# Antibody contacts with 7,8-dihydroneopterin aldolase

The target was bacterial 7,8-dihydroneopterin aldolase: MENIIRIKKATFYGYHGVRSEEQSVGGKFEADVDIYTDFSSAAKKDSLHETIDYHKVYKFLYRMALEQKYYLIESLAIRIADELLINFQTINKVAVRIRKNNPPLGGVVDCVEVEVIKERKDL

The starting antibody Fv, numbered sequentially along each chain, was: VH: QVQLVQSGAEVKKPGSSVKVSCRASGGTLRNYVVSWVRQAPGQGLEWMGGIFPLSGRTHYAQKFQGRVTITADASTSTAYMELSSLRSEDTAVYYCARSRPDPQIPNPEWPDELDYWGQGTLVTVSS VL: AIRMTQSPSSVSASVGDRVTITCRASQSIYKSVAWYQQKPGKAPKLLIYSASSLQSGVPSRFSGSGSGTDFTLTISSLQPEDFATYYCQQDWGLVLTFGPGTKVDIK

Structure prediction before any mutation:
Amino acid sequence: MENIIRIKKATFYGYHGVRSEEQSVGGKFEADVDIYTDFSSAAKKDSLHETIDYHKVYKFLYRMALEQKYYLIESLAIRIADELLINFQTINKVAVRIRKNNPPLGGVVDCVEVEVIKERKDL
Amino acid sequence: QVQLVQSGAEVKKPGSSVKVSCRASGGTLRNYVVSWVRQAPGQGLEWMGGIFPLSGRTHYAQKFQGRVTITADASTSTAYMELSSLRSEDTAVYYCARSRPDPQIPNPEWPDELDYWGQGTLVTVSS
Amino acid sequence: AIRMTQSPSSVSASVGDRVTITCRASQSIYKSVAWYQQKPGKAPKLLIYSASSLQSGVPSRFSGSGSGTDFTLTISSLQPEDFATYYCQQDWGLVLTFGPGTKVDIK
């Protein structure tokens, strides 16, 4: 059985990007996180202590966003996926999507999105 | 039960430095963030910074950036706080404290709420 | 840094009174608030974590509530040993910030 908890459109200020203005002033980005975990026991018992506390996941993401300031959004996505698996031992698999809205491209594009999918076995 | 034991009171002159130690007994600090919190006489609590001893990762309050250095020896479960360029307003009790453990995040490297506190170390800065 | 304010700065109360202390954060911090009790000459003691969770060994007359920016510590029936200073503290970001404290004195 594959169970999923999704955090959708988490919005953060971070110091990410290749330009010095982005690194010193900070920029806005959005993240989605899909958490693959077994919460069947928690659901049967109606027990918060037997499932992933998604408030703790969100807080972890927030702290990572504040800390990291020199990586491409590709690097940020990979790092988030790795750190979630390392620090939340009951997560089996994650999908992390990072968006940079209104990118400076020459055309009409809403955002650029990077997705990283990582399983515990890939550690 | 873990106890945090700090080094003894110190009297210092302006312009000097002080280094306070904090050692765990009956437990460990090596895989917990250890914070330093000070309290001037009659004043509130002021967080200075913290360290995760295994990695050496530190976080500092902006007010103390450049004057405080927090270090640790994971093998002895001891943390240290050094405050330089002391002024009279640095007269305070300095506490070490350990972040509360979280079963879902066994090795948190960021400070959280503080469940065990040392006894405090009075540092007096006077000429 | 996230600023924490507390109200009132002090309160005079009698044994058996219900005491309410409030804490406000300068931004939304969800439930990332802890409450501490400190008596003169002693280190602070953790009472409440995650806004409303009671720390082990803390009497059930203490309770916490709130989410977002506004948080409350309640002592349902004040006891003689509860005369102390109470601090809120945020742990949402990379640094911790304490409120200025609320002194609870005997009336």

All structures and binding outcomes described here were predicted by a model, and none was measured.

## The helix face around R63

The first variant combined heavy-chain P111E in CDR-H3 with light-chain L94N in CDR-L3. The P111 backbone had hydrogen-bonded to target R63, while L94 rested against target R63, L66 and E67. The variant was a far poorer predicted binder and could not be placed reliably. Losing proline's rigidity or leucine's nonpolar surface may have been responsible.

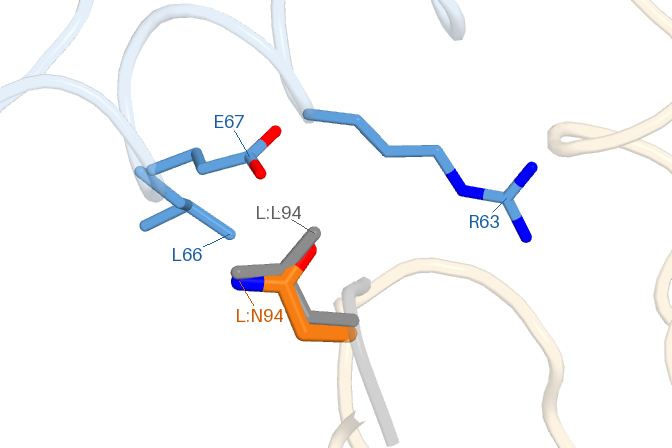
Light-chain L94N overlaid on the earlier pose beside target R63, L66 and E67, with the old side chain gray, the new one orange and target residues blue. Only one of the repeated predictions is pictured each time, with dashes for its possible hydrogen bonds; the text goes by what most predictions agree on, which may be fewer bonds.

Heavy-chain W110S and light-chain G93R were tried next on the starting design. W110 had covered target F60, R63, M64 and E67 and hydrogen-bonded to E67; the G93 backbone bonded to R63. By the model, binding became much less likely, and no dependable pose emerged. Serine probably left the helical surface uncovered, and arginine may have crowded target R63.

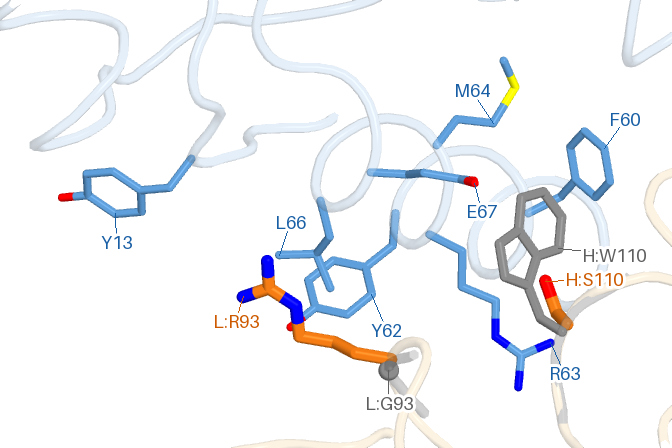
Heavy-chain W110S and light-chain G93R overlaid on the earlier pose, with target F60, R63, M64 and E67.

## Contacts near N87, D53 and H55

Heavy-chain R57K altered a CDR-H2 residue salt-bridged to target E67, and the accompanying heavy-chain P106E replaced a proline lying against target Q89. This variant was a better predicted binder and became the working design. K57 kept the salt bridge, while E106 touched both N87 and Q89 and formed a backbone-to-backbone hydrogen bond with N87. Proline lacks an amide hydrogen, so its replacement plausibly allowed that bond.

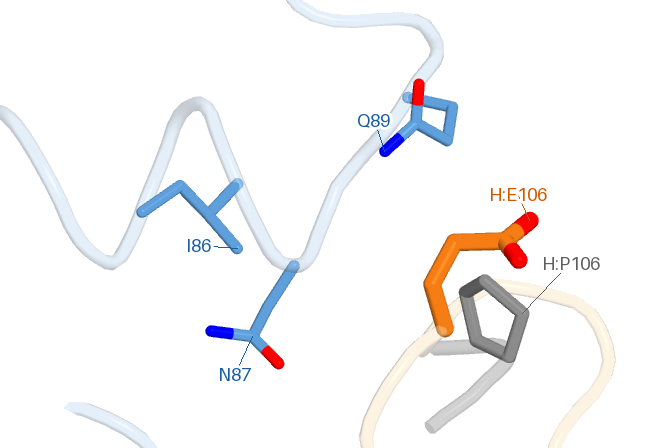
Heavy-chain P106E with target I86, N87 and Q89.

Heavy-chain Q104H was then joined with light-chain Y30F and L94M. Q104 had hydrogen-bonded to the backbone of target T51 and D53 and touched I52. Y30 leaned on and bonded to target H55, and L94 lay on the helix. The model found this variant far less likely to bind and gave it no trustworthy position. One possible cause was that histidine could not reproduce glutamine's hydrogen bonds.

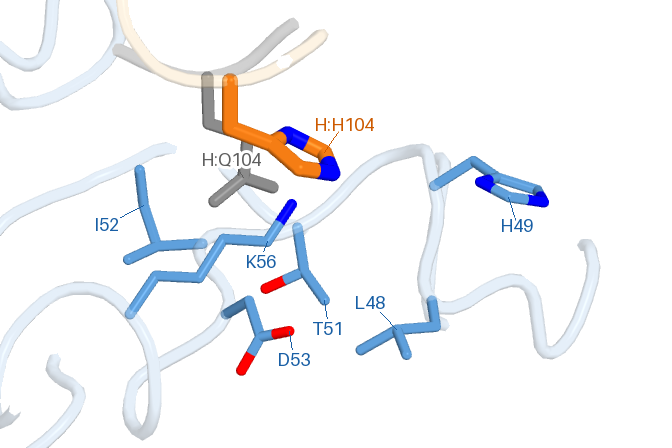
Heavy-chain Q104H overlaid on the earlier pose, with target T51, I52 and D53.

Light-chain Y30L and S32R both fell in CDR-L1, where Y30 met target H55 and S32 grazed target K59. The result was a much poorer predicted binder with an uncertain pose. A long, positive arginine beside K59 may have been unfavorable, although its effect could not be separated from that of Y30L.

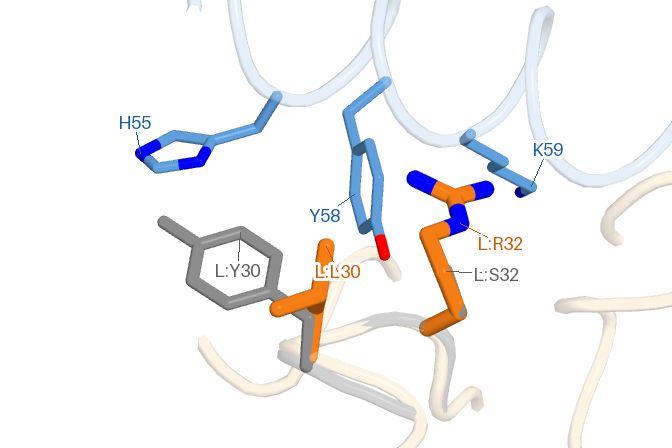
Light-chain Y30L and S32R overlaid on the earlier pose, with target H55, Y58 and K59.

Another variant paired heavy-chain P111R, at the backbone contact with target R63, with light-chain S32N, at the marginal contact with target K59. It was far less likely to bind, by the model, which settled on no reliable complex. With both charges now tried at position 111, lost loop rigidity seemed a plausible factor, though limited room at position 32 was also possible.

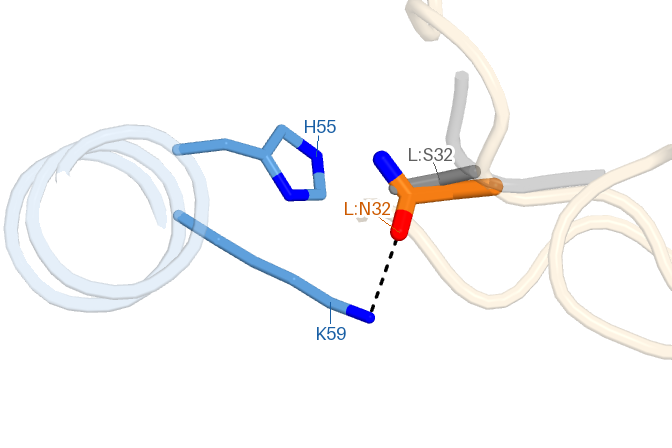
Light-chain S32N with target H55 and K59.

Heavy-chain D102V and Q104N were combined with light-chain W92R. D102 had formed a salt bridge with target K56, and Q104 bonded to the T51–D53 loop. W92 lay against target Y58, K59 and Y62, with its backbone bonded to R63. Predicted binding was far poorer, and the pose was unresolved. The variant removed a charge partner, shortened an amide side chain and added positive charge near K59, any of which could have mattered.

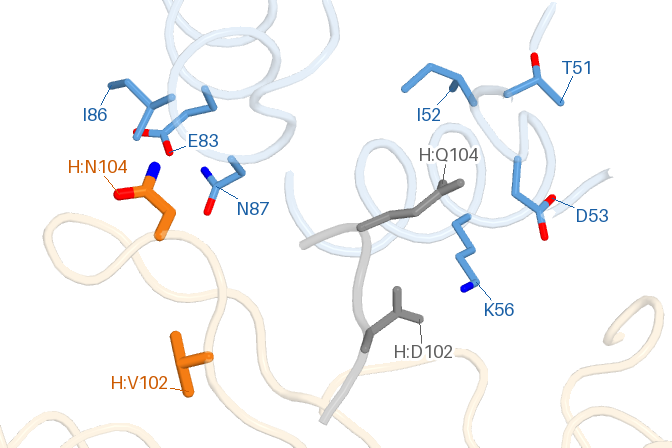
Heavy-chain Q104N and D102V overlaid on the earlier pose, with target T51, D53 and K56.

## The I86–Q89 segment and the light-chain loops

Heavy-chain E106L and N107Y were introduced with light-chain Q27W. E106 had contacted target N87 and Q89, N107 only brushed N87, and Q27 hydrogen-bonded to target Y62. The model rated this variant more likely to bind, and it became the working design.

L106 preserved the glutamate's contacts, while Y107 settled against target I86 and bonded through its backbone to N87. Heavy-chain Q104 and I105 also gained contact with target F88 and N87, respectively, whereas W27 had no stable partner. A closer fit of CDR-H3 to this segment probably helped, but no mutation could be credited alone.

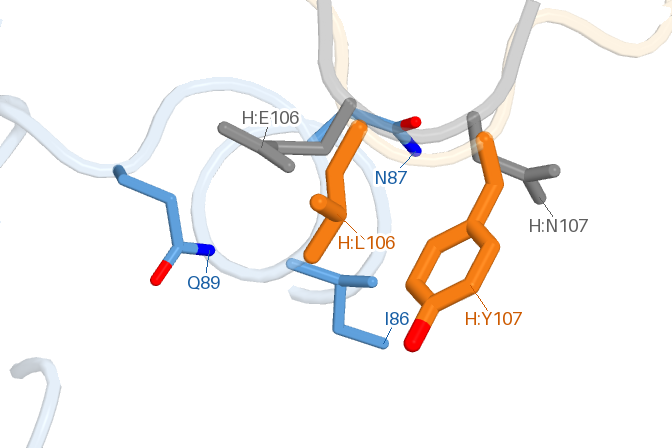
Heavy-chain E106L and N107Y with target I86, N87 and Q89.

The next variant carried heavy-chain D102N with light-chain S32R and D91E. D102 had paired with target K56, and S32 now hydrogen-bonded to target K59. D91 formed a salt bridge with K59 and backbone hydrogen bonds to K59 and R63. This was a far poorer predicted binder, lacking a credible pose. Neutralizing D102 or disturbing the close-set polar groups around K59 could have explained it.

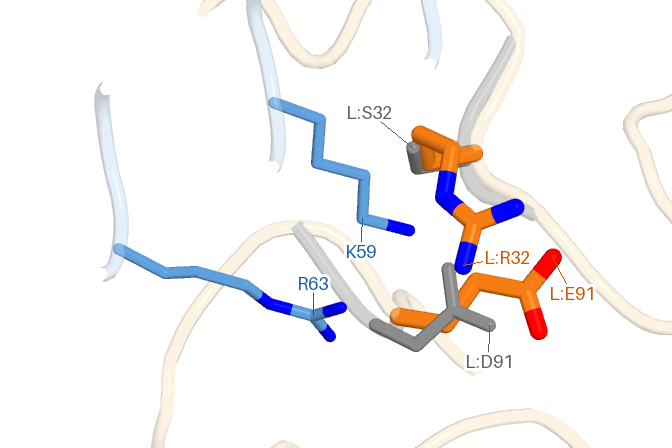
Light-chain D91E and S32R overlaid on the earlier pose, with target K59 and R63.

Heavy-chain W110N was tested with light-chain Y30N and D91T, altering the residues that met target F60 and M64, H55, and K59, respectively. Binding became much less likely in the model, and the antibody's placement was uncertain. Asparagine presumably could not cover the helix as tryptophan had, and threonine offered K59 no opposite charge.

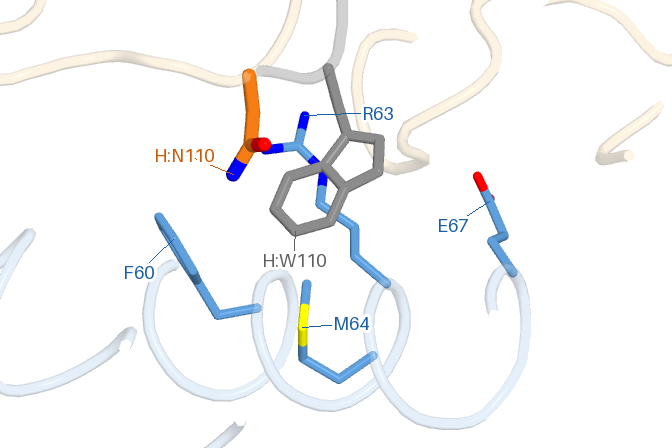
Heavy-chain W110N with target F60, R63, M64 and E67.

Heavy-chain L106I and light-chain G93A were modest changes in chemistry. L106 had contacted target N87 and Q89, and the G93 backbone bonded to target R63. The variant was a poorer predicted binder. Both new residues kept those contacts, which therefore did not explain the decline. Either isoleucine's branching near the backbone or the loss of glycine's flexibility might have strained a loop.

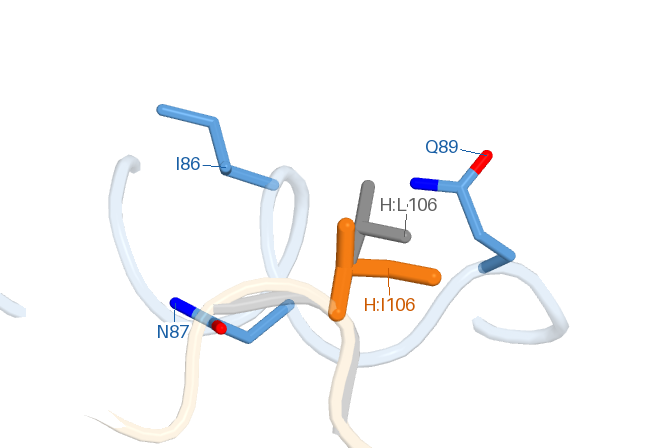
Heavy-chain L106I with target I86, N87 and Q89.

Heavy-chain L106K changed the same neighbor of target N87 and Q89, this time with light-chain Y30P at the contact with target H55. This variant was more likely to bind, by the model, and became the working design. K106 retained its packing and backbone bond with N87 but left Q89, and P30 made no lasting target contact. The contacts did not account for the gain, although they suggested that neither Q89 nor H55 was essential.

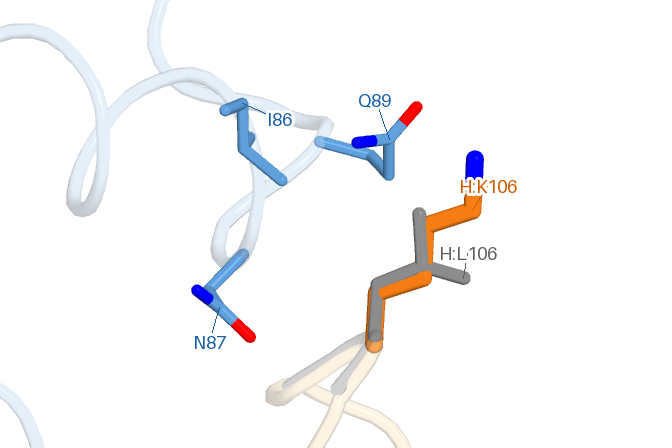
Heavy-chain L106K with target I86, N87 and Q89.

## F60, F88 and the basic helix residues

Heavy-chain Q104V and W110Q were made together. Q104 had bonded to the target backbone at T51 and D53 and rested on F88, while W110 spanned target F60, R63, M64 and E67. The model returned a far poorer binder and no convincing pose. Valine has no side-chain hydrogen-bonding group and glutamine lacks a broad aromatic face, so both sites may have suffered.

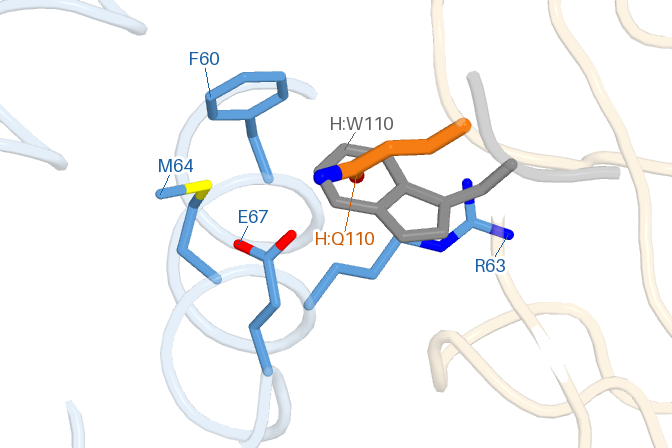
Heavy-chain W110Q with target F60, R63, M64 and E67.

Heavy-chain H59K, I105M and P111Y followed. H59 had only skimmed target E67, I105 lay against target N87 and F88, and the P111 backbone bonded to target R63. The variant was much less likely to bind, by the model. The new lysine found no consistent partner, M105 exchanged N87 for F60 while keeping F88, and Y111 retained the backbone bond. Heavy-chain K106 also stopped packing against N87. A looser fit there or a less rigid loop may have contributed, but the contacts explained little of so large a drop.

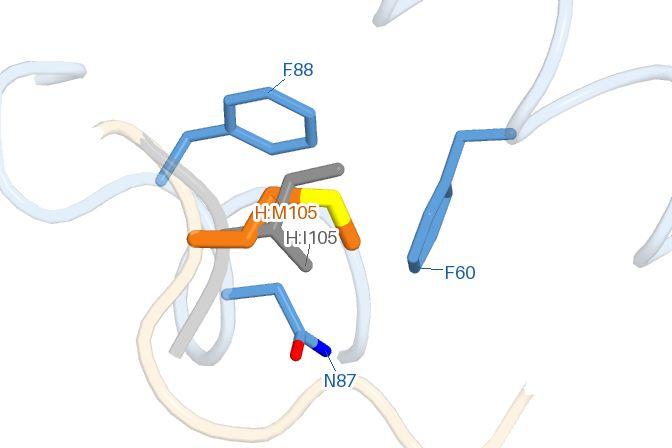
Heavy-chain I105M with target F60, N87 and F88.

Heavy-chain K106P and light-chain W27Q restored two starting residues. K106 had held the backbone bond with target N87, and W27 had by then come to rest on target R19. The combination was a poorer predicted binder. Q27 regained its bond to target Y62, but P106 only grazed N87. Heavy-chain Y107 lost its I86 and N87 contacts, and Q104 left F88. This supported the inference that proline at 106 hindered the fit of the surrounding loop, although W27Q may have shared responsibility.

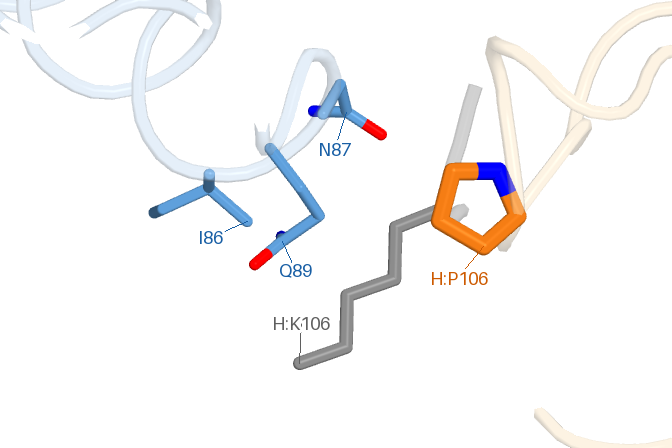
Heavy-chain K106P with target I86, N87 and Q89.

Heavy-chain Q104K was combined with light-chain D91P and G93V. Q104 had engaged target T51, D53 and F88, D91 paired with target K59, and both light-chain residues made backbone bonds to R63. The modelled likelihood of binding fell sharply, with no reliable arrangement of the complex. Proline and valine probably distorted CDR-L3, while lysine may have been a poor substitute for glutamine's amide.

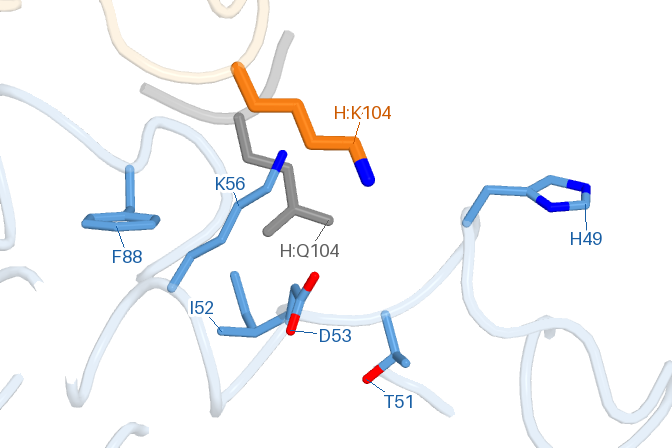
Heavy-chain Q104K overlaid on the earlier pose, with target T51, D53, K56 and F88.

Heavy-chain D112L removed an aspartate salt-bridged to target K59 and R63, and light-chain W92M replaced the ring lying against target Y58, K59 and Y62. This variant was a poorer predicted binder. L112 made only glancing contact with the two basic residues, whereas M92 kept the packing and bonded through its backbone to R63. The missing salt bridges were the likelier cause, though methionine's smaller surface could also have counted.

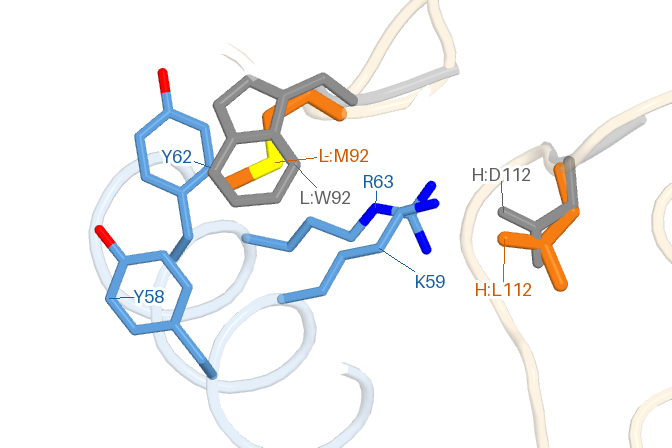
Light-chain W92M and heavy-chain D112L with target Y58, K59, Y62 and R63.

## The interface as a whole

The best design carried heavy-chain R57K, P106K and N107Y with light-chain Q27W and Y30P. It was a far better predicted binder than the starting antibody, and its interface was modelled with confidence.

Its sequence was: VH: QVQLVQSGAEVKKPGSSVKVSCRASGGTLRNYVVSWVRQAPGQGLEWMGGIFPLSGKTHYAQKFQGRVTITADASTSTAYMELSSLRSEDTAVYYCARSRPDPQIKYPEWPDELDYWGQGTLVTVSS VL: AIRMTQSPSSVSASVGDRVTITCRASWSIPKSVAWYQQKPGKAPKLLIYSASSLQSGVPSRFSGSGSGTDFTLTISSLQPEDFATYYCQQDWGLVLTFGPGTKVDIK

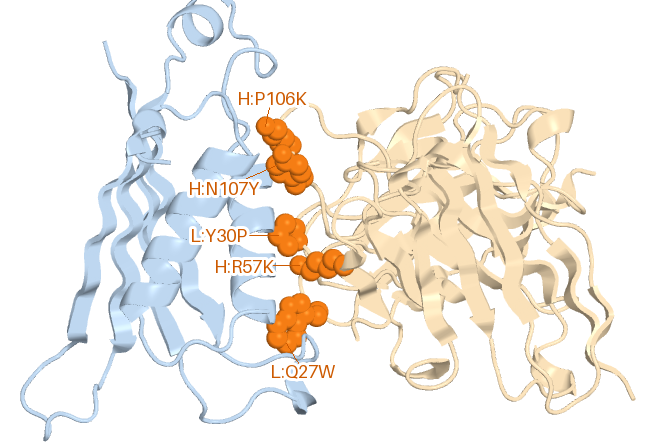
The final complex, with the target pale blue, the binder pale orange and side chains differing from the start shown as orange spheres.

Because mutations always came in groups, the preferences at individual positions remained inferences. On the target helix spanning K56 to E67, the predictions favored complementary charges: heavy-chain D102 for K56, light-chain D91 for K59, heavy-chain D112 for K59 and R63, and a basic residue at heavy-chain 57 for E67. They also favored broad nonpolar cover, with heavy-chain W110 over F60 and M64, light-chain W92 against Y58 and Y62, and light-chain L94 beside L66. Heavy-chain P111 and light-chain G93 supplied backbone bonds to R63, and a small polar residue at light-chain 32 appeared to suit K59.

Beside this helix, the predictions favored glutamine at heavy-chain 104 for the target backbone at T51 and D53, isoleucine at 105 against F88, and tyrosine at 107 against I86. Heavy-chain 106 accepted acidic, nonpolar and basic side chains, so its backbone bond to N87 seemed more important than its charge. Contacts with target H55 and Q89 appeared dispensable.

The changes to avoid, by the model, were proline at heavy-chain 106, smaller polar residues in place of heavy-chain W110, replacement of heavy-chain Q104 or P111, larger side chains at light-chain 32 or 93, and alteration of the aspartates facing target K56, K59 and R63.